Researcher: A lone cysteine sits among arginines, lysines and threonines at this site on bacterial arsenate reductase, the target of a 94-residue minibinder.

Target: MKVTMYGIPNCDTIKKAKKWLSEQNVEFDFHDYRKQGVDSEMITQFCQALGWENVVNKRGTTFRQLSQEQKDGLNEQSAISLLVEQPAMIKRPILLVDGQYHLGFKADQYAAVFA

Starting binder: MKKEEFIKLLIEGFDDNFGIDVDDNPELIRISDNVLDARVKLVAYMRENEKISLDKMDELFDEIYEYIKLYSEDMAKDFEEFKKDVLEELKKMQ

This is the structural model for those sequences.
């Protein structure tokens, strides 16, 4: 079973997700968006699996500062380009388990994934 | 470092460390929106002014702090340390 968690390590939700996996003795690799980077192939895979609208984090300062024109013009392709340039706008965590992507962290959700 | 680079790092710091998990809770959504509006106000001040007053920055950070405190006292404590680090770095730049 191969498990990869994607995100930014200082985020509260990431800390909770890492703690849950550790307490369940699940080994995982962590992909740090800031240190290891993102590319369009990675973001395309997230968007194809999860839906680009779900992948975009609208609850950050980076998104809030976008012009209304930029927000109104968002589509899958422009979202991919924007997320590559601005990793803070990628929702986190994203969990990849045996080729399947999962968005966000809730203990019930993770328990079902590893059941 | 240049002001634009500093602002970028500041925004990254806000977004990387001080996100609010709202989980479809209307009250947490409101708090999160107020935090974001206060952050944007702080950033706008920095962009609109060649010289940046440490007193004004302190005031703008305190506005963000008050909303963060409504969400989490622990996060508010971490934010005070973040604020201190940012103000110290800003002082060195000027």
């Amino acid at each position: 079973m191969k498990v990869t968690m994607y995100g930014i390590p200082n985020c509260d939700t990431i800390k909770k997700a890492k703690k849950w996996l550790s307490e369940q003795n699940v080994e995982f690799d962590f992909h740090d968006y800031r240190k290891q980077g993102v590319d369009s192939e990675m973001i395309t895979q997230f968007c194809q699996a999860l839906g680009w609208e779900n992948v975009v984090n609208k609850r950050g300062t980076t998104f809030r500062q976008l012009s209304q024109e930029q927000k109104d013009g968002l589509n899958e392709q422009s979202a991919i380009s924007l997320l590559v340039e601005q990793p803070a706008m990628i929702k986190r965590p994203i969990l990849l388990v045996d080729g399947q992507y999962h968005l966000g962290f809730k203990a019930d959700q993770y328990a079902a994934v590893f059941a | 470092m240049k002001k634009e680079e500093f602002i970028k790092l500041l925004i990254e710091g806000f977004d990387d460390n001080f996100g609010i998990d709202v989980d479809d809770n209307p009250e947490l959504i409101r708090i999160s929106d107020n935090v974001l509006d206060a952050r944007v106000k702080l950033v706008a001040y920095m962009r609109e002014n060649e010289k940046i007053s440490l007193d004004k920055m302190d005031e703008l950070f305190d506005e963000i702090y008050e909303y963060i405190k409504l969400y989490s006292e622990d996060m508010a404590k971490d934010f005070e340390e973040f604020k201190k680090d940012v103000l110290e770095e800003l002082k060195k730049m000027q």

Modeller: All structures and outcomes here are computed predictions, and real binding may differ. Each design makes substitutions in the best binder so far, the incumbent, and is compared with it.

Researcher: Binder E12 and D16 form salt bridges with target R34, and D16 also touches target I8. Would ordering E12R/D16L give me a better binder?

Modeller: No, a far worse one is predicted, with no reliable pose. Removing both acids and putting a positive charge beside that arginine probably turns attraction into repulsion.

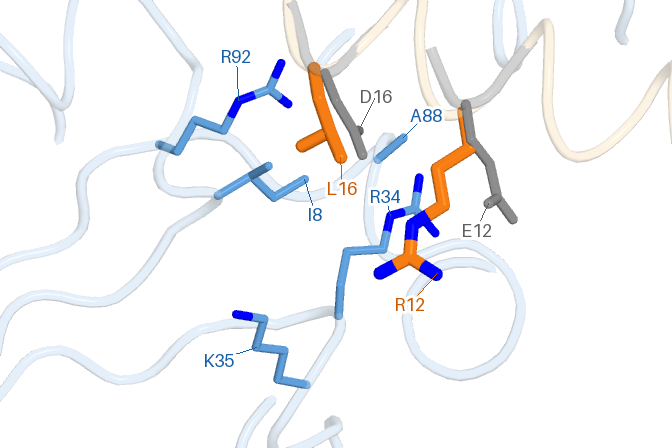
E12R/D16L overlaid on the incumbent's pose, with old side chains gray, new ones orange, and target residues, including I8 and R34, blue. Only one of the repeated predictions is pictured each time, with dashes for its possible hydrogen bonds; only those that persist from model to model count as bonds in the text.

Researcher: Binder L36 rests against target R59, G60 and R64. Is D16P/L36S, which also removes an acid facing target R34, tighter or looser?

Modeller: Much looser in the prediction, and its placement is uncertain. Proline may distort the first helix, while serine offers little of leucine's nonpolar surface.

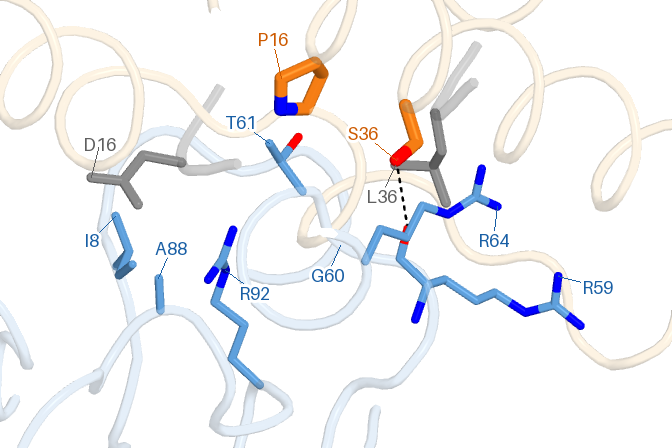
D16P/L36S with target I8, R59, G60 and R64.

Researcher: Binder D15 hydrogen-bonds to the backbones and side chains of target T61 and T62, and binder D23 pairs with target K106. Is D15Y/D23Q harmful or helpful?

Modeller: Very harmful, as modelled, leaving no dependable complex. Tyrosine probably cannot fit where the small carboxylate sits, and glutamine has no charge to offer the lysine.

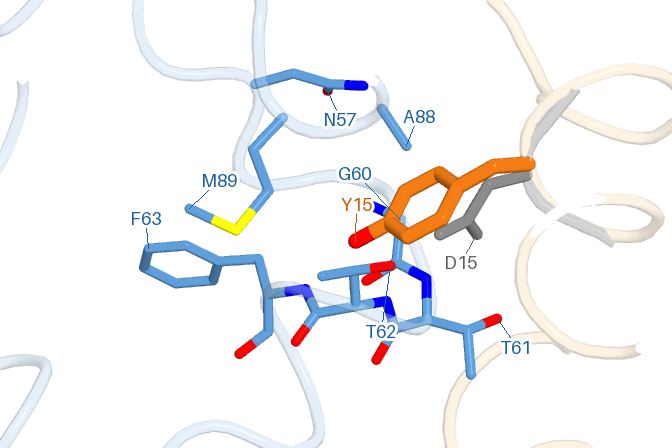
D15Y overlaid on the incumbent's pose, by target G60, T61 and T62.

Researcher: Binder I29 grazes target R59, and binder D33 forms a salt bridge with target R64. How would I29L/D33L change the interaction?

Modeller: It is expected to weaken it greatly. No clear pose emerges, but losing an acid beside these arginines is a plausible cause.

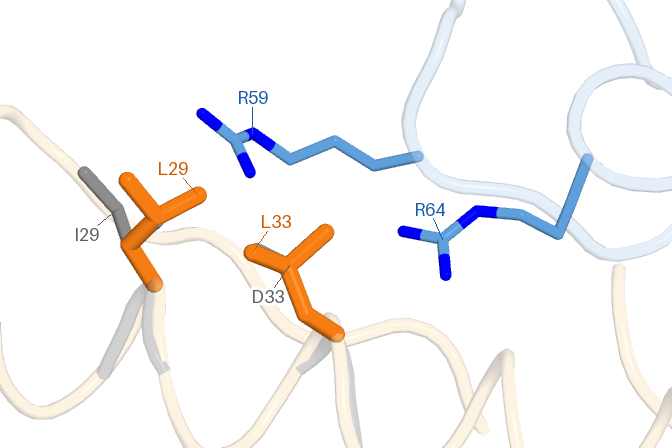
I29L/D33L overlaid on the incumbent's pose, by target R59 and R64.

Researcher: Binder F14 only brushes target T61, as binder S32 does target R59. What happens to binding with F14H/S32Q?

Modeller: Predicted binding falls sharply, without a settled pose. Such faint contacts don't explain that, though the phenylalanine may support the binder's own fold.

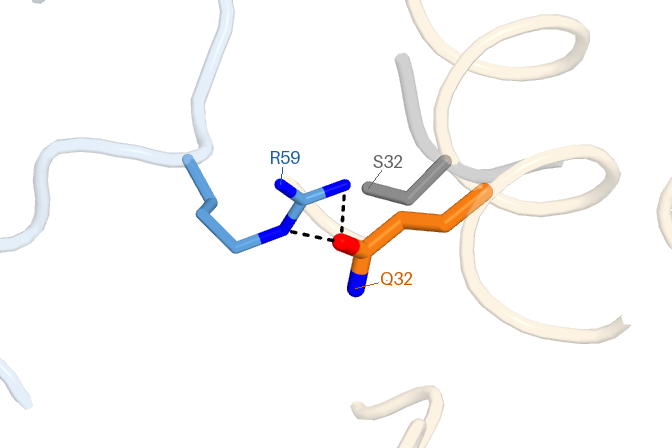
S32Q beside target R59.

Researcher: E12Q/D16S swaps the acids paired with target R34 for neutral polar residues. Would that be a better binder to order?

Modeller: No, it is predicted to be worse. Binder Q12 hydrogen-bonds to target Q86, and binder S16 touches target R34. Binder N17 and Y71 gain hydrogen bonds to target R34 and D12, respectively, but these apparently cannot replace the salt bridges.

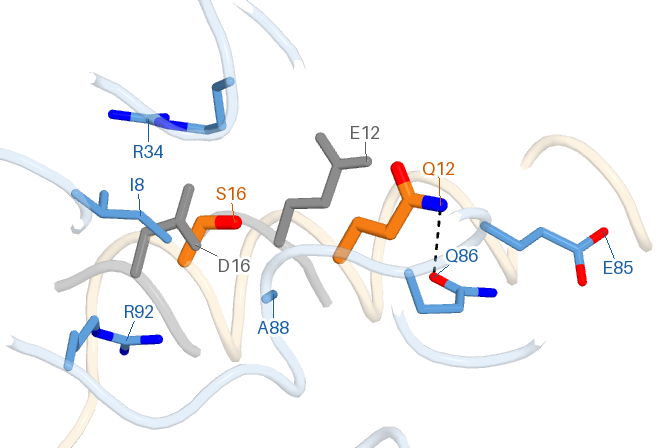
E12Q/D16S with target I8, R34 and Q86.

Researcher: Binder F14 and Y71 lightly touch target T61 and D12, respectively. Does F14W/Y71Q bind more tightly or more loosely?

Modeller: Far more loosely, by prediction, with no trustworthy placement. The contacts say little about why; changing these aromatic residues could disturb packing between the binder's helices.

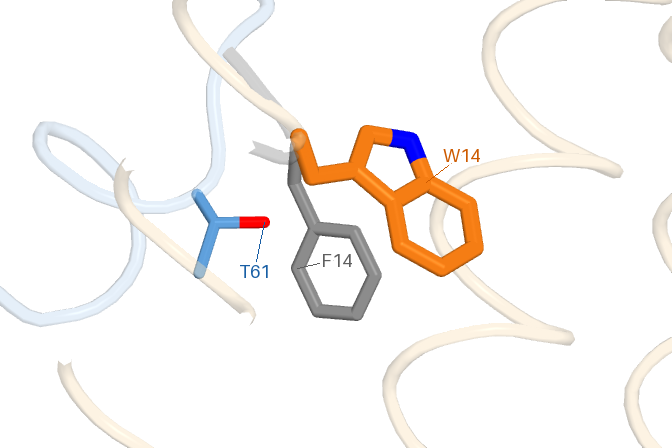
F14W beside target T61.

Researcher: Binder S32 scarcely reaches target R59, and binder R47 hydrogen-bonds to target Q65. Does S32E/R47K harm or help the complex?

Modeller: It is predicted to help, and becomes the incumbent. Binder E32 forms a salt bridge with target R59, while binder K47 keeps the hydrogen bond. Binder D21 and D24 gain salt bridges to target K16 and K106, respectively, and binder Y71 hydrogen-bonds to target D12. Better charge matching is a likely reason, although neither substitution is tested alone.

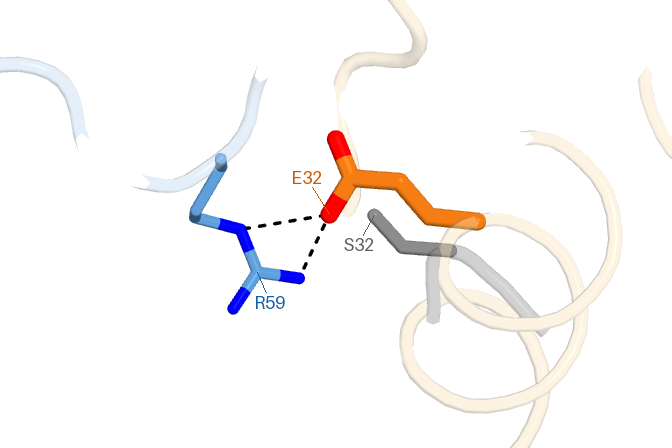
S32E beside target R59.

Researcher: Binder N17 hydrogen-bonds to target N10, and binder D24 now pairs with target K106. How would N17L/D24A affect the interaction?

Modeller: It would weaken it severely, according to the prediction, which finds no convincing pose. Neither nonpolar side chain can supply those polar contacts, which may explain the loss.

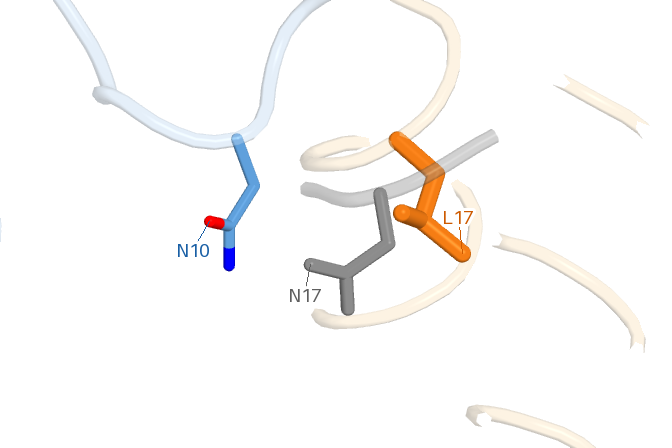
N17L beside target N10.

Researcher: Binder I11 lies against target T61, T62 and Q65, while binder M75 hardly meets target D12. What does I11Y/M75K do to binding?

Modeller: Predicted binding rises greatly, making this the incumbent. Binder Y11 covers the same residues with a broader ring. Binder K75 forms a salt bridge with target D12 and hydrogen-bonds to the backbone of target N10, despite the like charge of target K15 nearby. Elsewhere, binder K8 reaches target Q86, while binder D33 loses its salt bridge to target R64. Both the ring and the new charge pair could contribute.

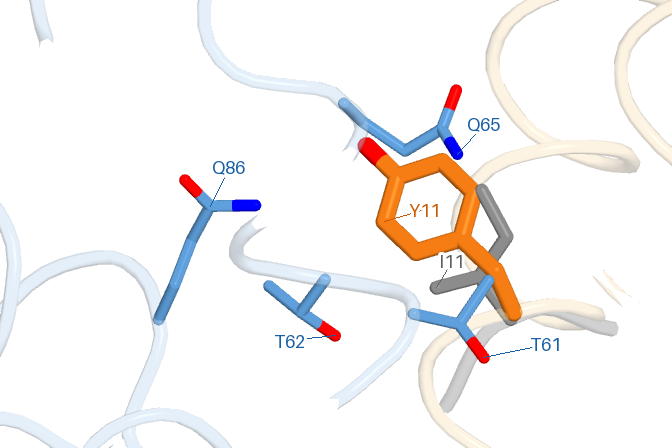
I11Y with target T61, T62, Q65 and Q86.

Researcher: Alongside that tyrosine's patch, binder L36 now contacts target G60, T61 and R64. Would ordering Y11Q/L36E improve on the incumbent?

Modeller: No, a much worse binder is expected. Binder E36 hydrogen-bonds to target T61, but binder Q11 makes only glancing contact, and binder D15 loses its bond to that threonine's backbone. Polar replacements seem a poor trade for close packing here.

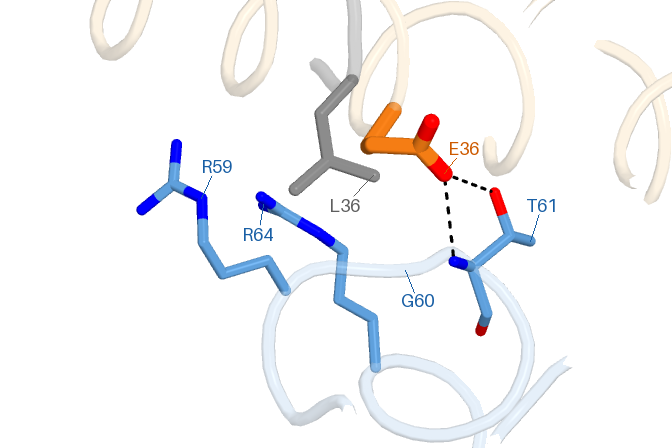
L36E with target R59, G60, T61 and R64.

Researcher: Binder Y11 covers target T61, T62 and Q65, whereas binder N34 has no lasting target contact. Is Y11I/N34K tighter or looser?

Modeller: Looser, as computed. Binder I11 touches the same residues, and binder K34 finds no steady partner. Binder K8 and L36 lose contact with target Q86 and T61, respectively, so the smaller side chain may seat the binder differently.

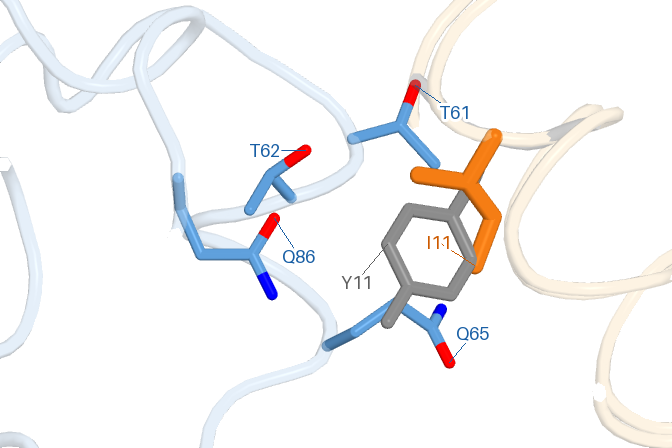
Y11I with target T61, T62, Q65 and Q86.

Researcher: Y11I/M46L takes the ring off that same patch and changes binder M46, which makes no consistent target contact. Harmful or helpful?

Modeller: Harmful, in the prediction. Binder L46 stays out of the interface, and binder K8 and L36 lose the same contacts. Seeing this with different accompanying substitutions suggests that the tyrosine itself matters.

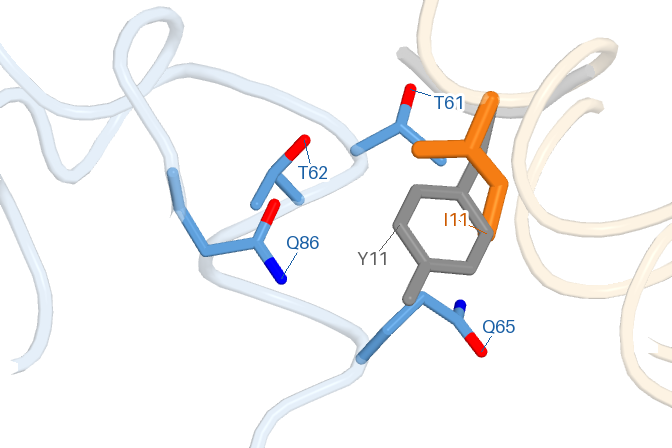
Y11I among target T61, T62, Q65 and Q86.

Researcher: Binder I29 skims target R59, and binder V40 leans on target R64. How would I29K/V40D alter the interaction?

Modeller: It is predicted to weaken it drastically, leaving the pose unresolved. Lysine may repel target R59, and valine may suit the nonpolar stem of target R64 better than an acid does.

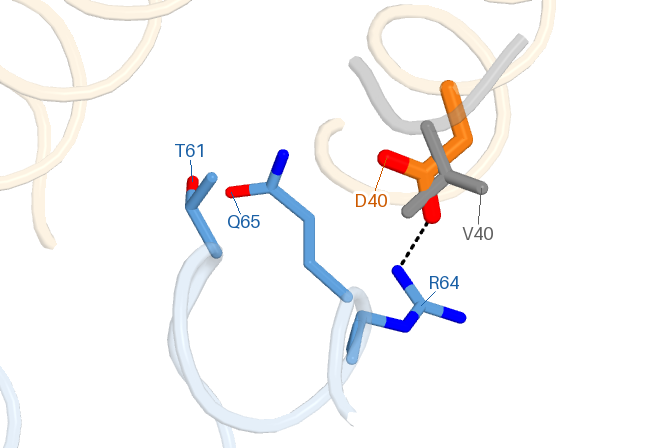
V40D with target T61, R64 and Q65.

Researcher: Binder D15 grips target T61 and T62, while binder D16 meets target I8 and R34. What happens with D15W/D16A?

Modeller: Computed binding drops steeply, with no reliable arrangement. Tryptophan probably crowds the threonines, and alanine gives up the salt bridge.

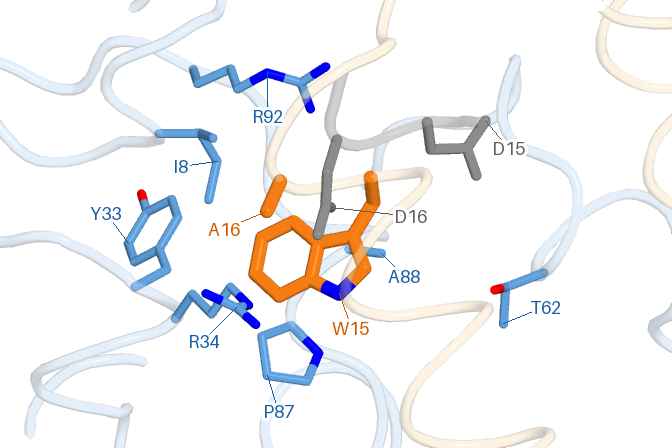
D15W/D16A with target I8, R34, T62 and R92.

Researcher: D15T/D16Q puts neutral polar groups opposite those same threonines and arginine. Would I get a better binder?

Modeller: No, the prediction is far worse, and the pose is doubtful. Polarity alone seems insufficient without the aspartates' charge and shape.

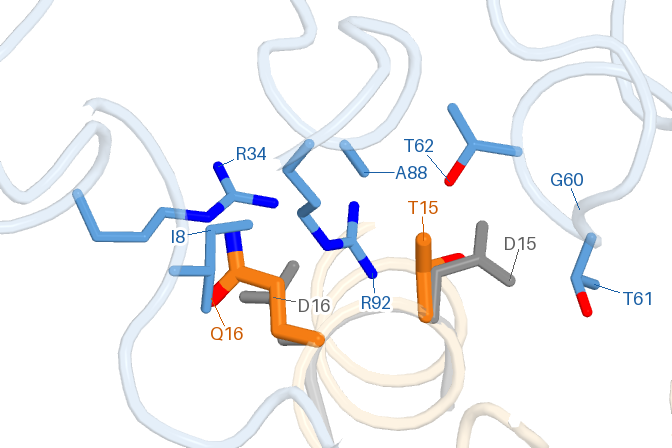
D15T/D16Q overlaid on the incumbent's pose, by target R34, T61 and T62.

Researcher: Binder I29 just reaches target R59, and binder L36 nestles against target G60, T61 and R64. Is I29F/L36F tighter or looser?

Modeller: Much looser, as modelled. Binder F29 contacts target R59, and binder F36 contacts target T61 and R64. That last arginine gains binder E32 as a partner but loses binder D37 and V40, suggesting that the added bulk disrupts the surrounding fit.

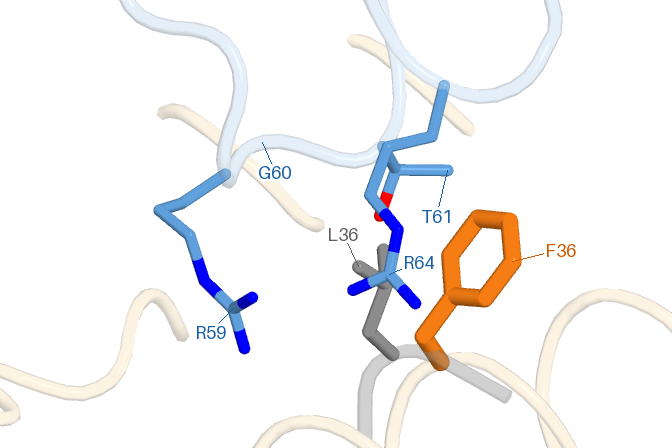
L36F with target R59, G60, T61 and R64.

Researcher: Binder K8 touches target Q86, and binder D15 holds the target's threonine pair. Does K8S/D15Y help or harm?

Modeller: Substantial harm is predicted, with no credible pose. Losing the aspartate's hydrogen bonds is the likelier cause, though K8S may contribute.

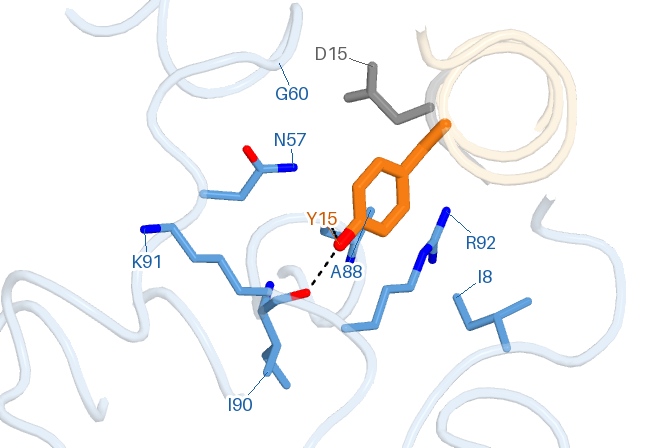
D15Y with target G60, A88 and R92.

Researcher: D15E/R39E lengthens the acid bonded to target T61 and T62, and reverses the charge of binder R39, now only grazing target T61. What happens to binding?

Modeller: It is expected to fall a long way. Binder E15 keeps most of the hydrogen bonds, but binder E39 takes over the one to the side chain of target T61. Binder Y11 loses target T62, and binder K75 loses target N10. The longer acid may shift the binder, or the charge reversal may unsettle it.

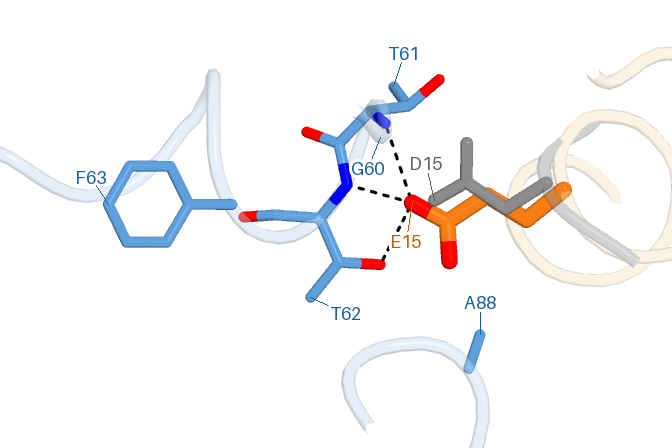
D15E with target G60, T61, T62 and A88.

Researcher: Which design is best overall?

Modeller: The one carrying I11Y/S32E/R47K/M75K, predicted to bind far better than the start.

Final binder: MKKEEFIKLLYEGFDDNFGIDVDDNPELIRIEDNVLDARVKLVAYMKENEKISLDKMDELFDEIYEYIKLYSEDKAKDFEEFKKDVLEELKKMQ

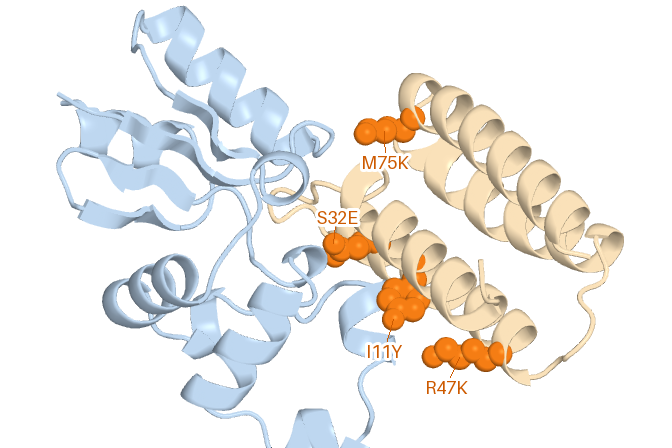
The final complex, with the target pale blue, the binder pale orange, and side chains that differ from the start as orange spheres.

Researcher: What does this target want from a binder?

Modeller: The predictions favor an aspartate at binder position 15, hydrogen-bonded to target T61 and T62. Around it they favor close packing from binder Y11, L36 and V40: an aromatic ring at 11 and moderately sized aliphatic side chains at 36 and 40.

They also favor acids facing the target's positive charges. Binder E12 and D16 meet target R34, binder E32 and D33 meet target R59, and binder D37 meets target R64, while the binder's acidic loop reaches target K16 and K106. Target D12 calls for hydrogen-bond donors or positive charge, supplied by binder Y71 and K75.

Because the substitutions come in pairs, individual roles remain inferences. Still, the predictions argue against replacing binder D15 even with glutamate, neutralizing the paired acids, making position 36 polar or bulkier, or assuming that a residue with little target contact, such as binder F14, is free to change.